The target is callose synthase 7-like isoform X1 from Vicia villosa.

Target sequence: MGSTSEENIMDGEIVPSSLAVLVPILRAANSIELENPRVAFLCRWYAVEKAHTIDPTSSGHGVRQFKTNLLRKVEREEEITQKHTNRTDPRELLNYYQTFYETRIRDGEFTKEPEGMVTNVQIATVLYEVLKTILAHRTIDEKTKKYAADVENKKGQEATKAMM

Starting binder: KKKKKDDDDDDDDEEDEEIIKKLEKELRKIKKALQKAEAKADSGDDDDDDDDDFFDEIISKLLSQYLEVLFPLRRVRLNSGAQ

Here is the predicted structure of the unmutated complex.
Amino acid sequence: MGSTSEENIMDGEIVPSSLAVLVPILRAANSIELENPRVAFLCRWYAVEKAHTIDPTSSGHGVRQFKTNLLRKVEREEEITQKHTNRTDPRELLNYYQTFYETRIRDGEFTKEPEGMVTNVQIATVLYEVLKTILAHRTIDEKTKKYAADVENKKGQEATKAMM
Amino acid sequence: KKKKKDDDDDDDDEEDEEIIKKLEKELRKIKKALQKAEAKADSGDDDDDDDDDFFDEIISKLLSQYLEVLFPLRRVRLNSGAQ
Repeated sequence: MGSTSEENIMDGEIVPSSLAVLVPILRAANSIELENPRVAFLCRWYAVEKAHTIDPTSSGHGVRQFKTNLLRKVEREEEITQKHTNRTDPRELLNYYQTFYETRIRDGEFTKEPEGMVTNVQIATVLYEVLKTILAHRTIDEKTKKYAADVENKKGQEATKAMM
Repeated sequence: KKKKKDDDDDDDDEEDEEIIKKLEKELRKIKKALQKAEAKADSGDDDDDDDDDFFDEIISKLLSQYLEVLFPLRRVRLNSGAQ
């Protein structure tokens, strides 16, 4: 029995079917928000950029309303989470990604249900995508690259298990 | 030949600052146009009830123009460290 109607609703708003690829990004932001509101904001900003890349003219059903609402949310979050820290956004995201990997993926391997690891791998994948976007042309350090490679390896292992 | 570039430590900052100012000006212009289009949609004076598609298309175009300026502005700010 599938629960398909919930997959298109994030924070009480319907995600257009043409933008379904944003759902994992928005789920990651929701999971992170209480722990690190600035990183959640960065994920949602990435979702705005991706929505526009997918449908620049907002031609899909419900897309213009979705973009308007998400942009408004993100601009408000930018102001609220702007800053009481001495870190820039790239440093904040980098530190959060490394800590998330170390605690939820590397150390979490020994404790949790398989679904917990699947979720954590999906979140780490999103975080690394956002990190690459923010860093653009800047070089990513070797430690973070090794973490991302391990996440990709674990993602493949989880996909193989799911196909059984 | 004249190379009168003084002791400025930071050529990239001047280019980024000018790009930022240009993009901010463009963003304000588009935001005003978007607000005006929304006001016209609210003031519809006589017509039938199908005007929503017309104004939605105009607003969608303006939203696209707004984002096309906003994203480069954000990237320049991130690259310059200005936030």

Every structure and binding effect here is computed, not measured.

Round one is E68K/F71Y. The binder's Glu68 hydrogen bonds to target His52, while its Phe71 nestles among target Trp45, Val48, Glu49 and His52. With these edits, predicted affinity falls sharply against the starting design, which remains the template (the best design so far). No reliable complex emerges, and either the charge reversal or the added hydroxyl could be responsible.

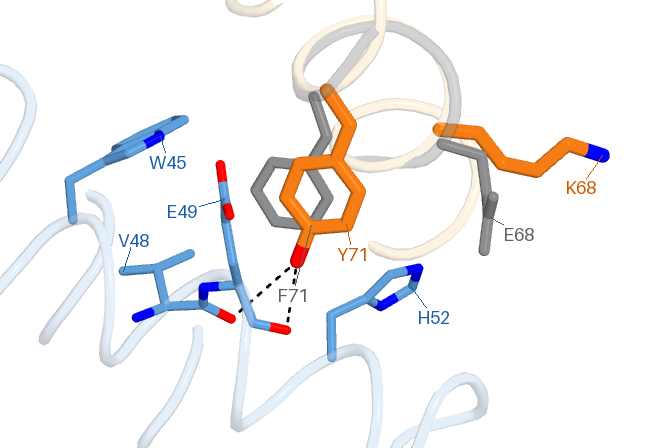
E68K/F71Y near target Trp45, Val48, Glu49 and His52, with old side chains in gray, new ones in orange and the target in blue. Each close-up shows one of several predicted models, with close polar atoms joined by dashes; the discussion ignores those that don't recur across predictions.

Round two, L63F, changes a leucine resting against target Lys67. The computed effect on binding is unfavorable. The phenylalanine touches both Arg64 and Lys67 on the target, but binder Leu67 loses target Leu71, which binder Leu70 picks up. The bulkier ring may disturb how the helix sits.

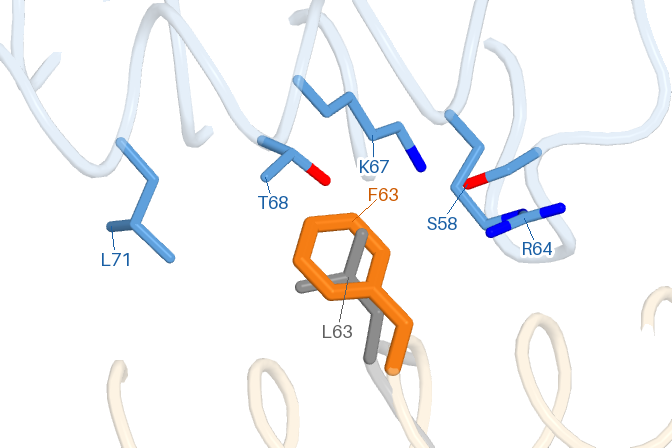
L63F beside target Arg64, Lys67 and Leu71.

Round three tries F71E alone, at the ring surrounded by target Trp45, Val48, Glu49 and His52. Modelled binding holds steady, and the template stays. The glutamate keeps only the contact with Glu49. The contacts don't explain why this costs so little, but the ring appears dispensable.

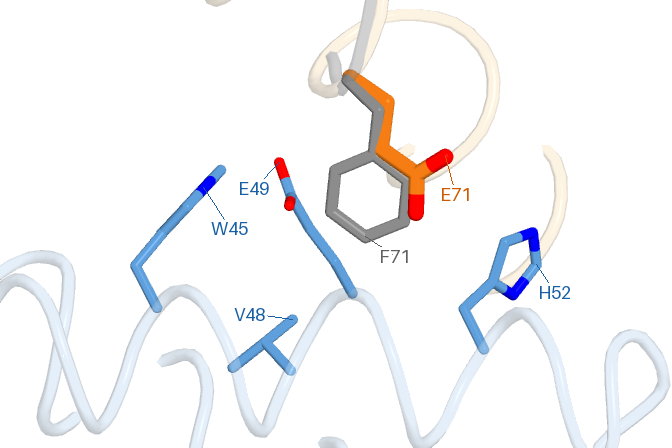
F71E with target Trp45, Val48, Glu49 and His52.

Round four is Y66L/R74P. Binder Tyr66 lies against target Leu71 and hydrogen bonds to target Glu75, and binder Arg74 leans on target Trp45. This variant is expected to bind far less tightly than the template. Its placement on the target is uncertain. Leucine cannot make the hydrogen bond and proline tends to break helices, so both are plausible causes.

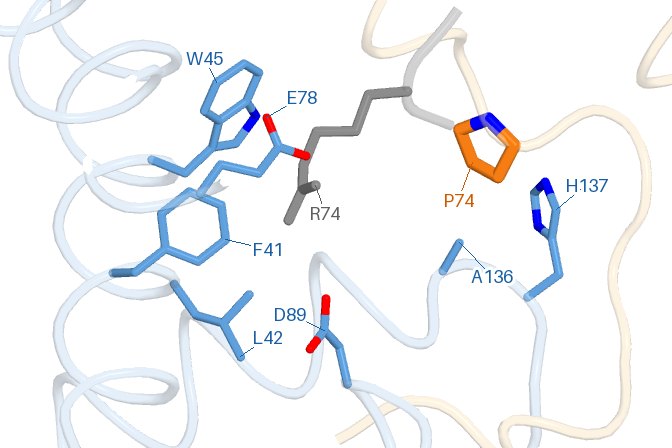
R74P laid onto the template's pose, near target Phe41, Leu42 and Trp45.

Round five is R75Y/N79M. Binder Arg75 forms a salt bridge with target Glu49 and a hydrogen bond to the backbone of target Thr133, while binder Asn79 grazes target Arg138. Predicted affinity drops steeply. The tyrosine settles on target Ala136, and the methionine only brushes Ile134, Leu135 and Arg138. Losing the arginine's polar bonds is a likely cost, though the edits aren't tested separately.

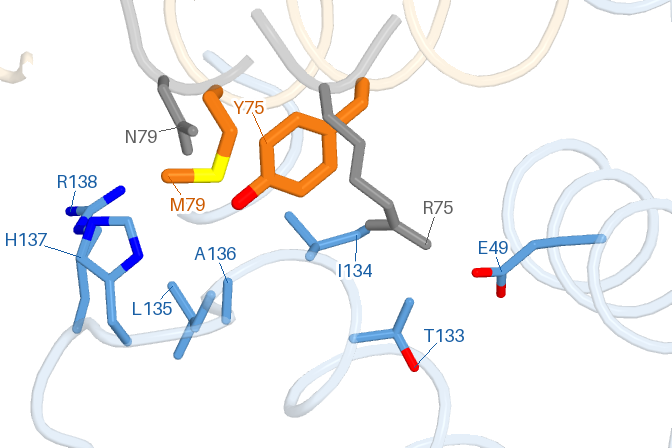
R75Y/N79M among target Glu49, Thr133, Ala136 and Arg138.

Round six is R74H/Q83N. Binder Arg74 rests on target Trp45, and Gln83, at the binder's tip, skims target Arg38, Thr88 and Asp89. The computed effect is favorable, making this the new template. His74 stays on Trp45, and Asn83 still makes only light contact. Elsewhere, binder Arg77 gains a salt bridge to target Glu78, binder Leu78 meets target Ile134, and binder Tyr66 presses against target Glu75. The end of the helix may be seated better, but neither edit can take the credit alone.

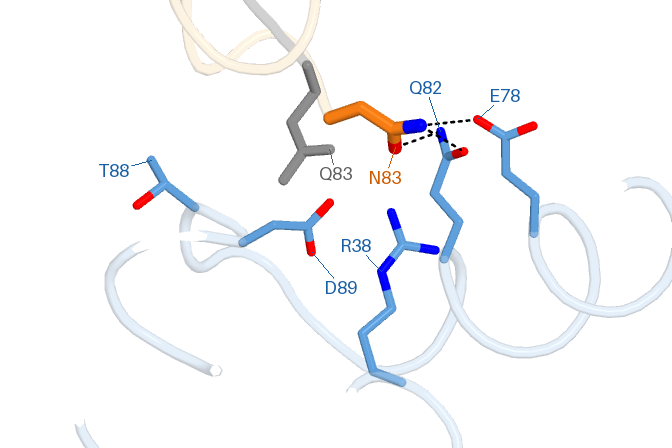
Q83N near target Arg38, Glu78, Thr88 and Asp89.

Round seven, L34F, changes a residue in the binder's first helix that has no stable contact with the target. Modelled binding deteriorates. The phenylalanine reaches target Trp45, but with the binder in a different pose, apparently a poorer one than the template's.

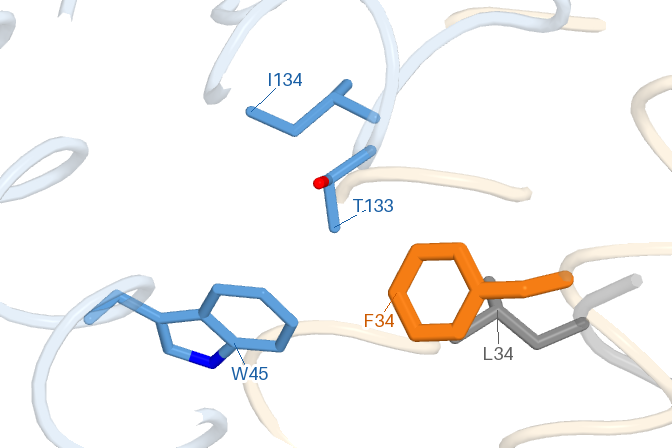
L34F near target Trp45, Thr133 and Ile134, with the old binder laid onto the new pose.

Round eight, S64F, replaces a serine that lightly touches target His52 and Pro56. The variant is predicted to bind much more weakly than the template. It finds no convincing pose, probably because a large ring doesn't fit where the helix runs close to the target.

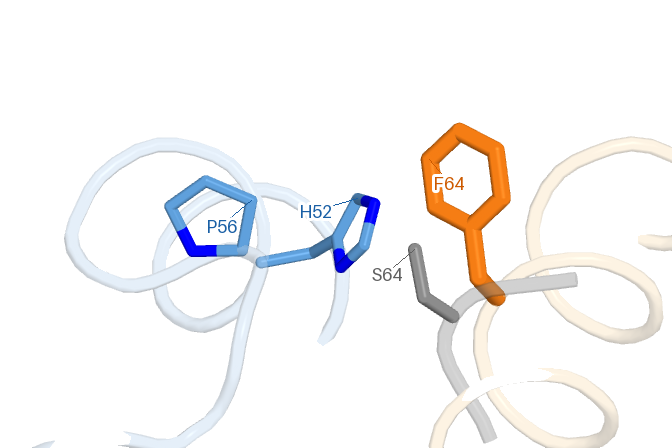
S64F next to target His52 and Pro56.

Round nine, R77L, changes the arginine paired with target Glu78. As a result, predicted affinity decreases. The leucine makes no lasting contact, and binder Tyr66 loses its packing against target Glu75. A new hydrogen bond from binder Asn79 to target Arg138 seems not to make up for the missing salt bridge.

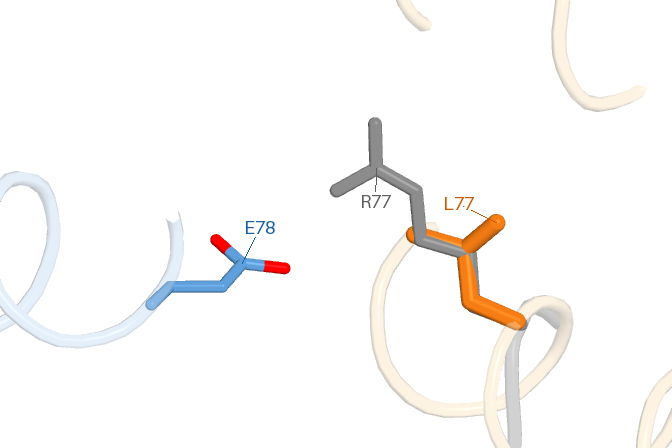
R77L opposite target Glu78.

Round ten is I59L/S64F. Binder Ile59 sits against target Arg64, and binder Ser64 brushes target His52 and Pro56. The computed effect is strongly unfavorable. No trustworthy complex forms, just as with S64F alone, so this says little about leucine at 59.

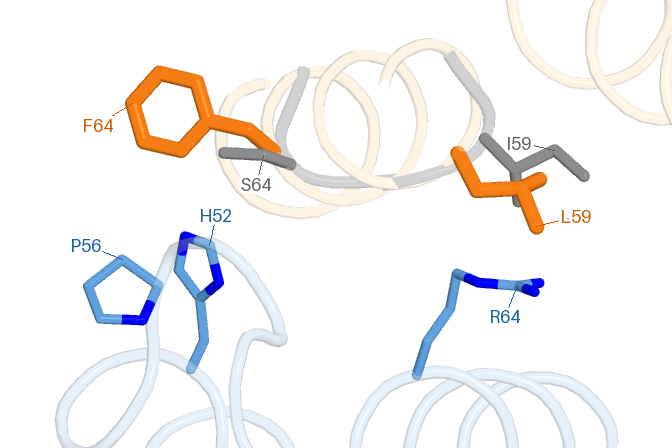
I59L/S64F laid onto the template's pose, by target His52, Pro56 and Arg64.

Round eleven, I59M, returns to the isoleucine on target Arg64. Modelled binding is essentially unchanged, so the edit is not kept. Methionine makes the same contact, suggesting that either greasy side chain can cover the arginine's hydrocarbon stem.

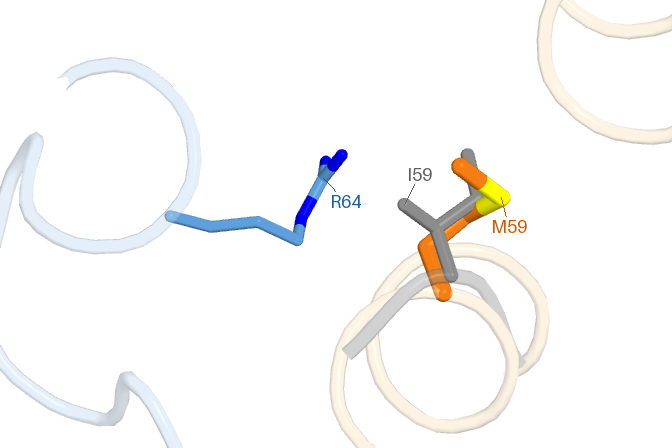
I59M against target Arg64.

Round twelve is L67A/E68R. Binder Leu67 contacts target His52 and Leu71, and binder Glu68 hydrogen bonds to that same histidine. The variant is expected to bind less tightly than the template. The binder shifts to another pose, with Ala67 against target Phe41 and Glu78, and Arg68 bonding to target Glu78 and Gln82. Giving up both holds on His52 may be what lets it move.

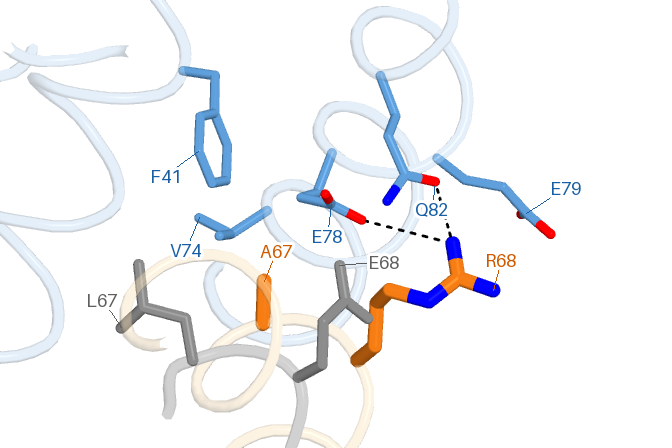
L67A/E68R near target Phe41, Glu78 and Gln82, with the old binder laid onto the new pose.

Round thirteen is S60Q/S64T. Binder Ser60 skims target Thr57, Ser58 and Arg64, and binder Ser64 skims target His52 and Pro56. Predicted affinity holds, and the template is unchanged. Gln60 hydrogen bonds to the backbone of Ser58 and lies along Arg64, while Thr64 touches His52 and hydrogen bonds to the backbone of Pro56. These bonds may only repay the cost of displacing water.

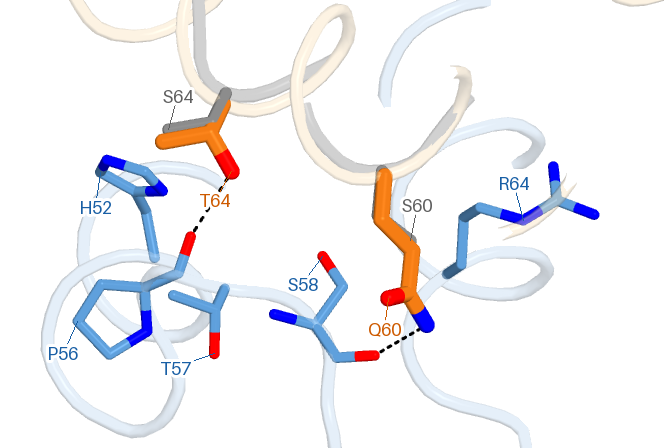
S60Q/S64T with target His52, Pro56, Ser58 and Arg64.

Round fourteen is E68Y/N79Q. Binder Glu68 has its hydrogen bond to target His52, and binder Asn79 just reaches target Arg138. The computed effect on binding is heavily unfavorable. There is no dependable pose to inspect. Tyrosine is the more drastic swap and so the likelier cause, though that isn't isolated.

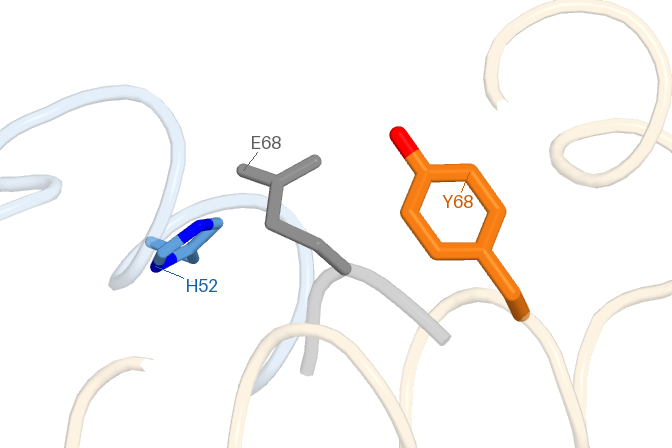
E68Y laid onto the template's pose, beside target His52.

Round fifteen, P72A, changes a proline in the binder's second helix with no steady hold on the target. Modelled binding improves, and this becomes the template. Alanine stays clear of the target too, but the backbone of binder Asp56 now hydrogen bonds to target Arg64, and binder Asn83 bonds backbone to backbone with target Asp89. Binder Arg75 also comes close to target Arg138, a like charge. Alanine restores the backbone NH that proline lacks, which probably steadies the helix and positions distant contacts better.

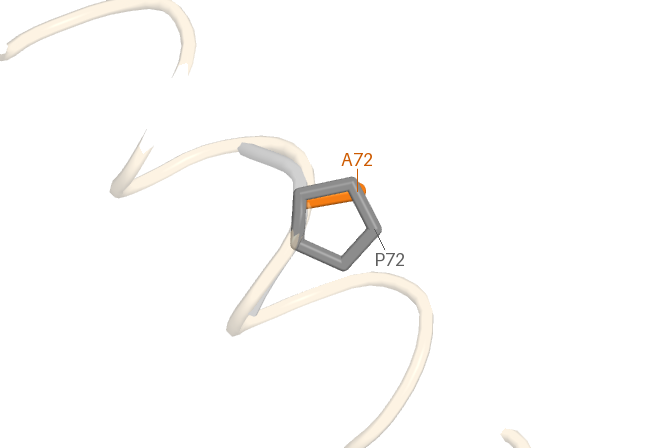
P72A, with no target residue close enough to draw.

Round sixteen, D9E, alters a binder loop residue with no regular target contact. The variant is predicted to bind about as well as the template, which stays. Glutamate keeps the charge and makes no stable contact either, so little change is unsurprising.

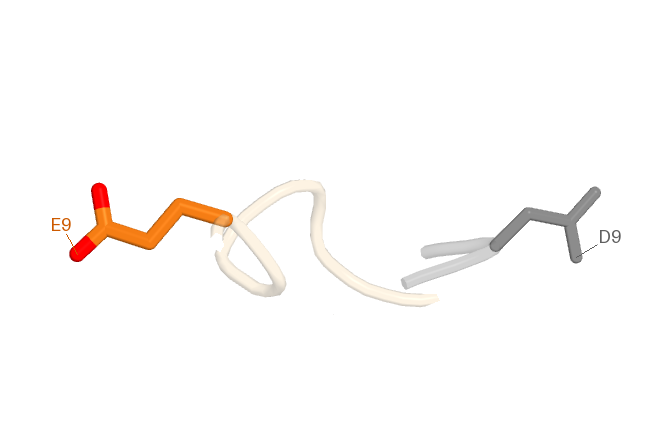
D9E with the old binder laid onto the new pose, and no target residue near enough to draw.

Round seventeen, L63E, revisits the leucine on target Lys67. Predicted affinity falls a long way. The glutamate forms a salt bridge with target Arg64, but binder Asp56 and Ile59 both lose their grip on that arginine. The new acid seems to compete for a partner that was already well held, while abandoning Lys67.

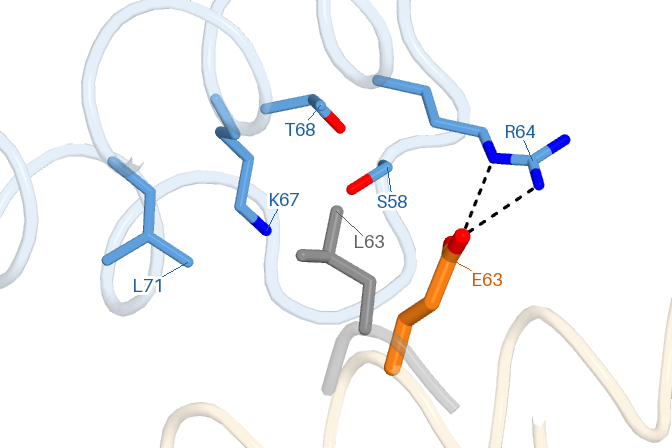
L63E beside target Arg64 and Lys67.

The best design overall comes from round fifteen and carries P72A/R74H/Q83N. It has a confidently modelled interface and is predicted to bind better than the start.

Its sequence is: KKKKKDDDDDDDDEEDEEIIKKLEKELRKIKKALQKAEAKADSGDDDDDDDDDFFDEIISKLLSQYLEVLFALHRVRLNSGAN

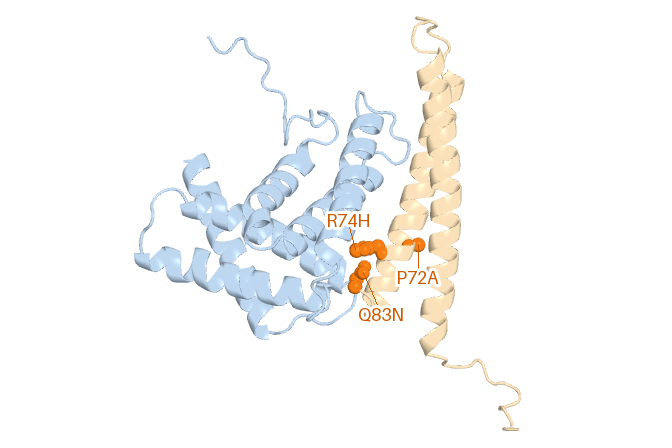
The whole final complex, with the target in pale blue, the binder in pale orange and the changed side chains as orange spheres.

The predictions favor a binder that lays a helix along this target, with no proline at 72 or 74. At one end, target Arg64 is served by an acid at binder position 56 and isoleucine or methionine at 59. Leucine at 63, against target Lys67, does better than a ring or an acid. Position 64 prefers a small side chain such as serine or threonine to phenylalanine.

In the middle, the best design keeps Tyr66 on target Leu71 and Glu75, with Leu67 and Glu68 on target His52. Every variant that changes these fares worse, although always with a second edit present. Binder Leu70, Phe71 and His74 cover target Trp45, and position 71 also tolerates glutamate.

At the far end, the models favor Arg77 for its salt bridge to target Glu78 and, less certainly, Arg75 for its bonds to the backbone of target Thr133 and Ile134. Binder Leu78 adds hydrophobic contact with target Pro90 and Ile134, and Asn83 meets the backbone of target Asp89. Avoid extra bulk at binder positions 34, 63 and 64, and be wary of any new contact that displaces an existing one.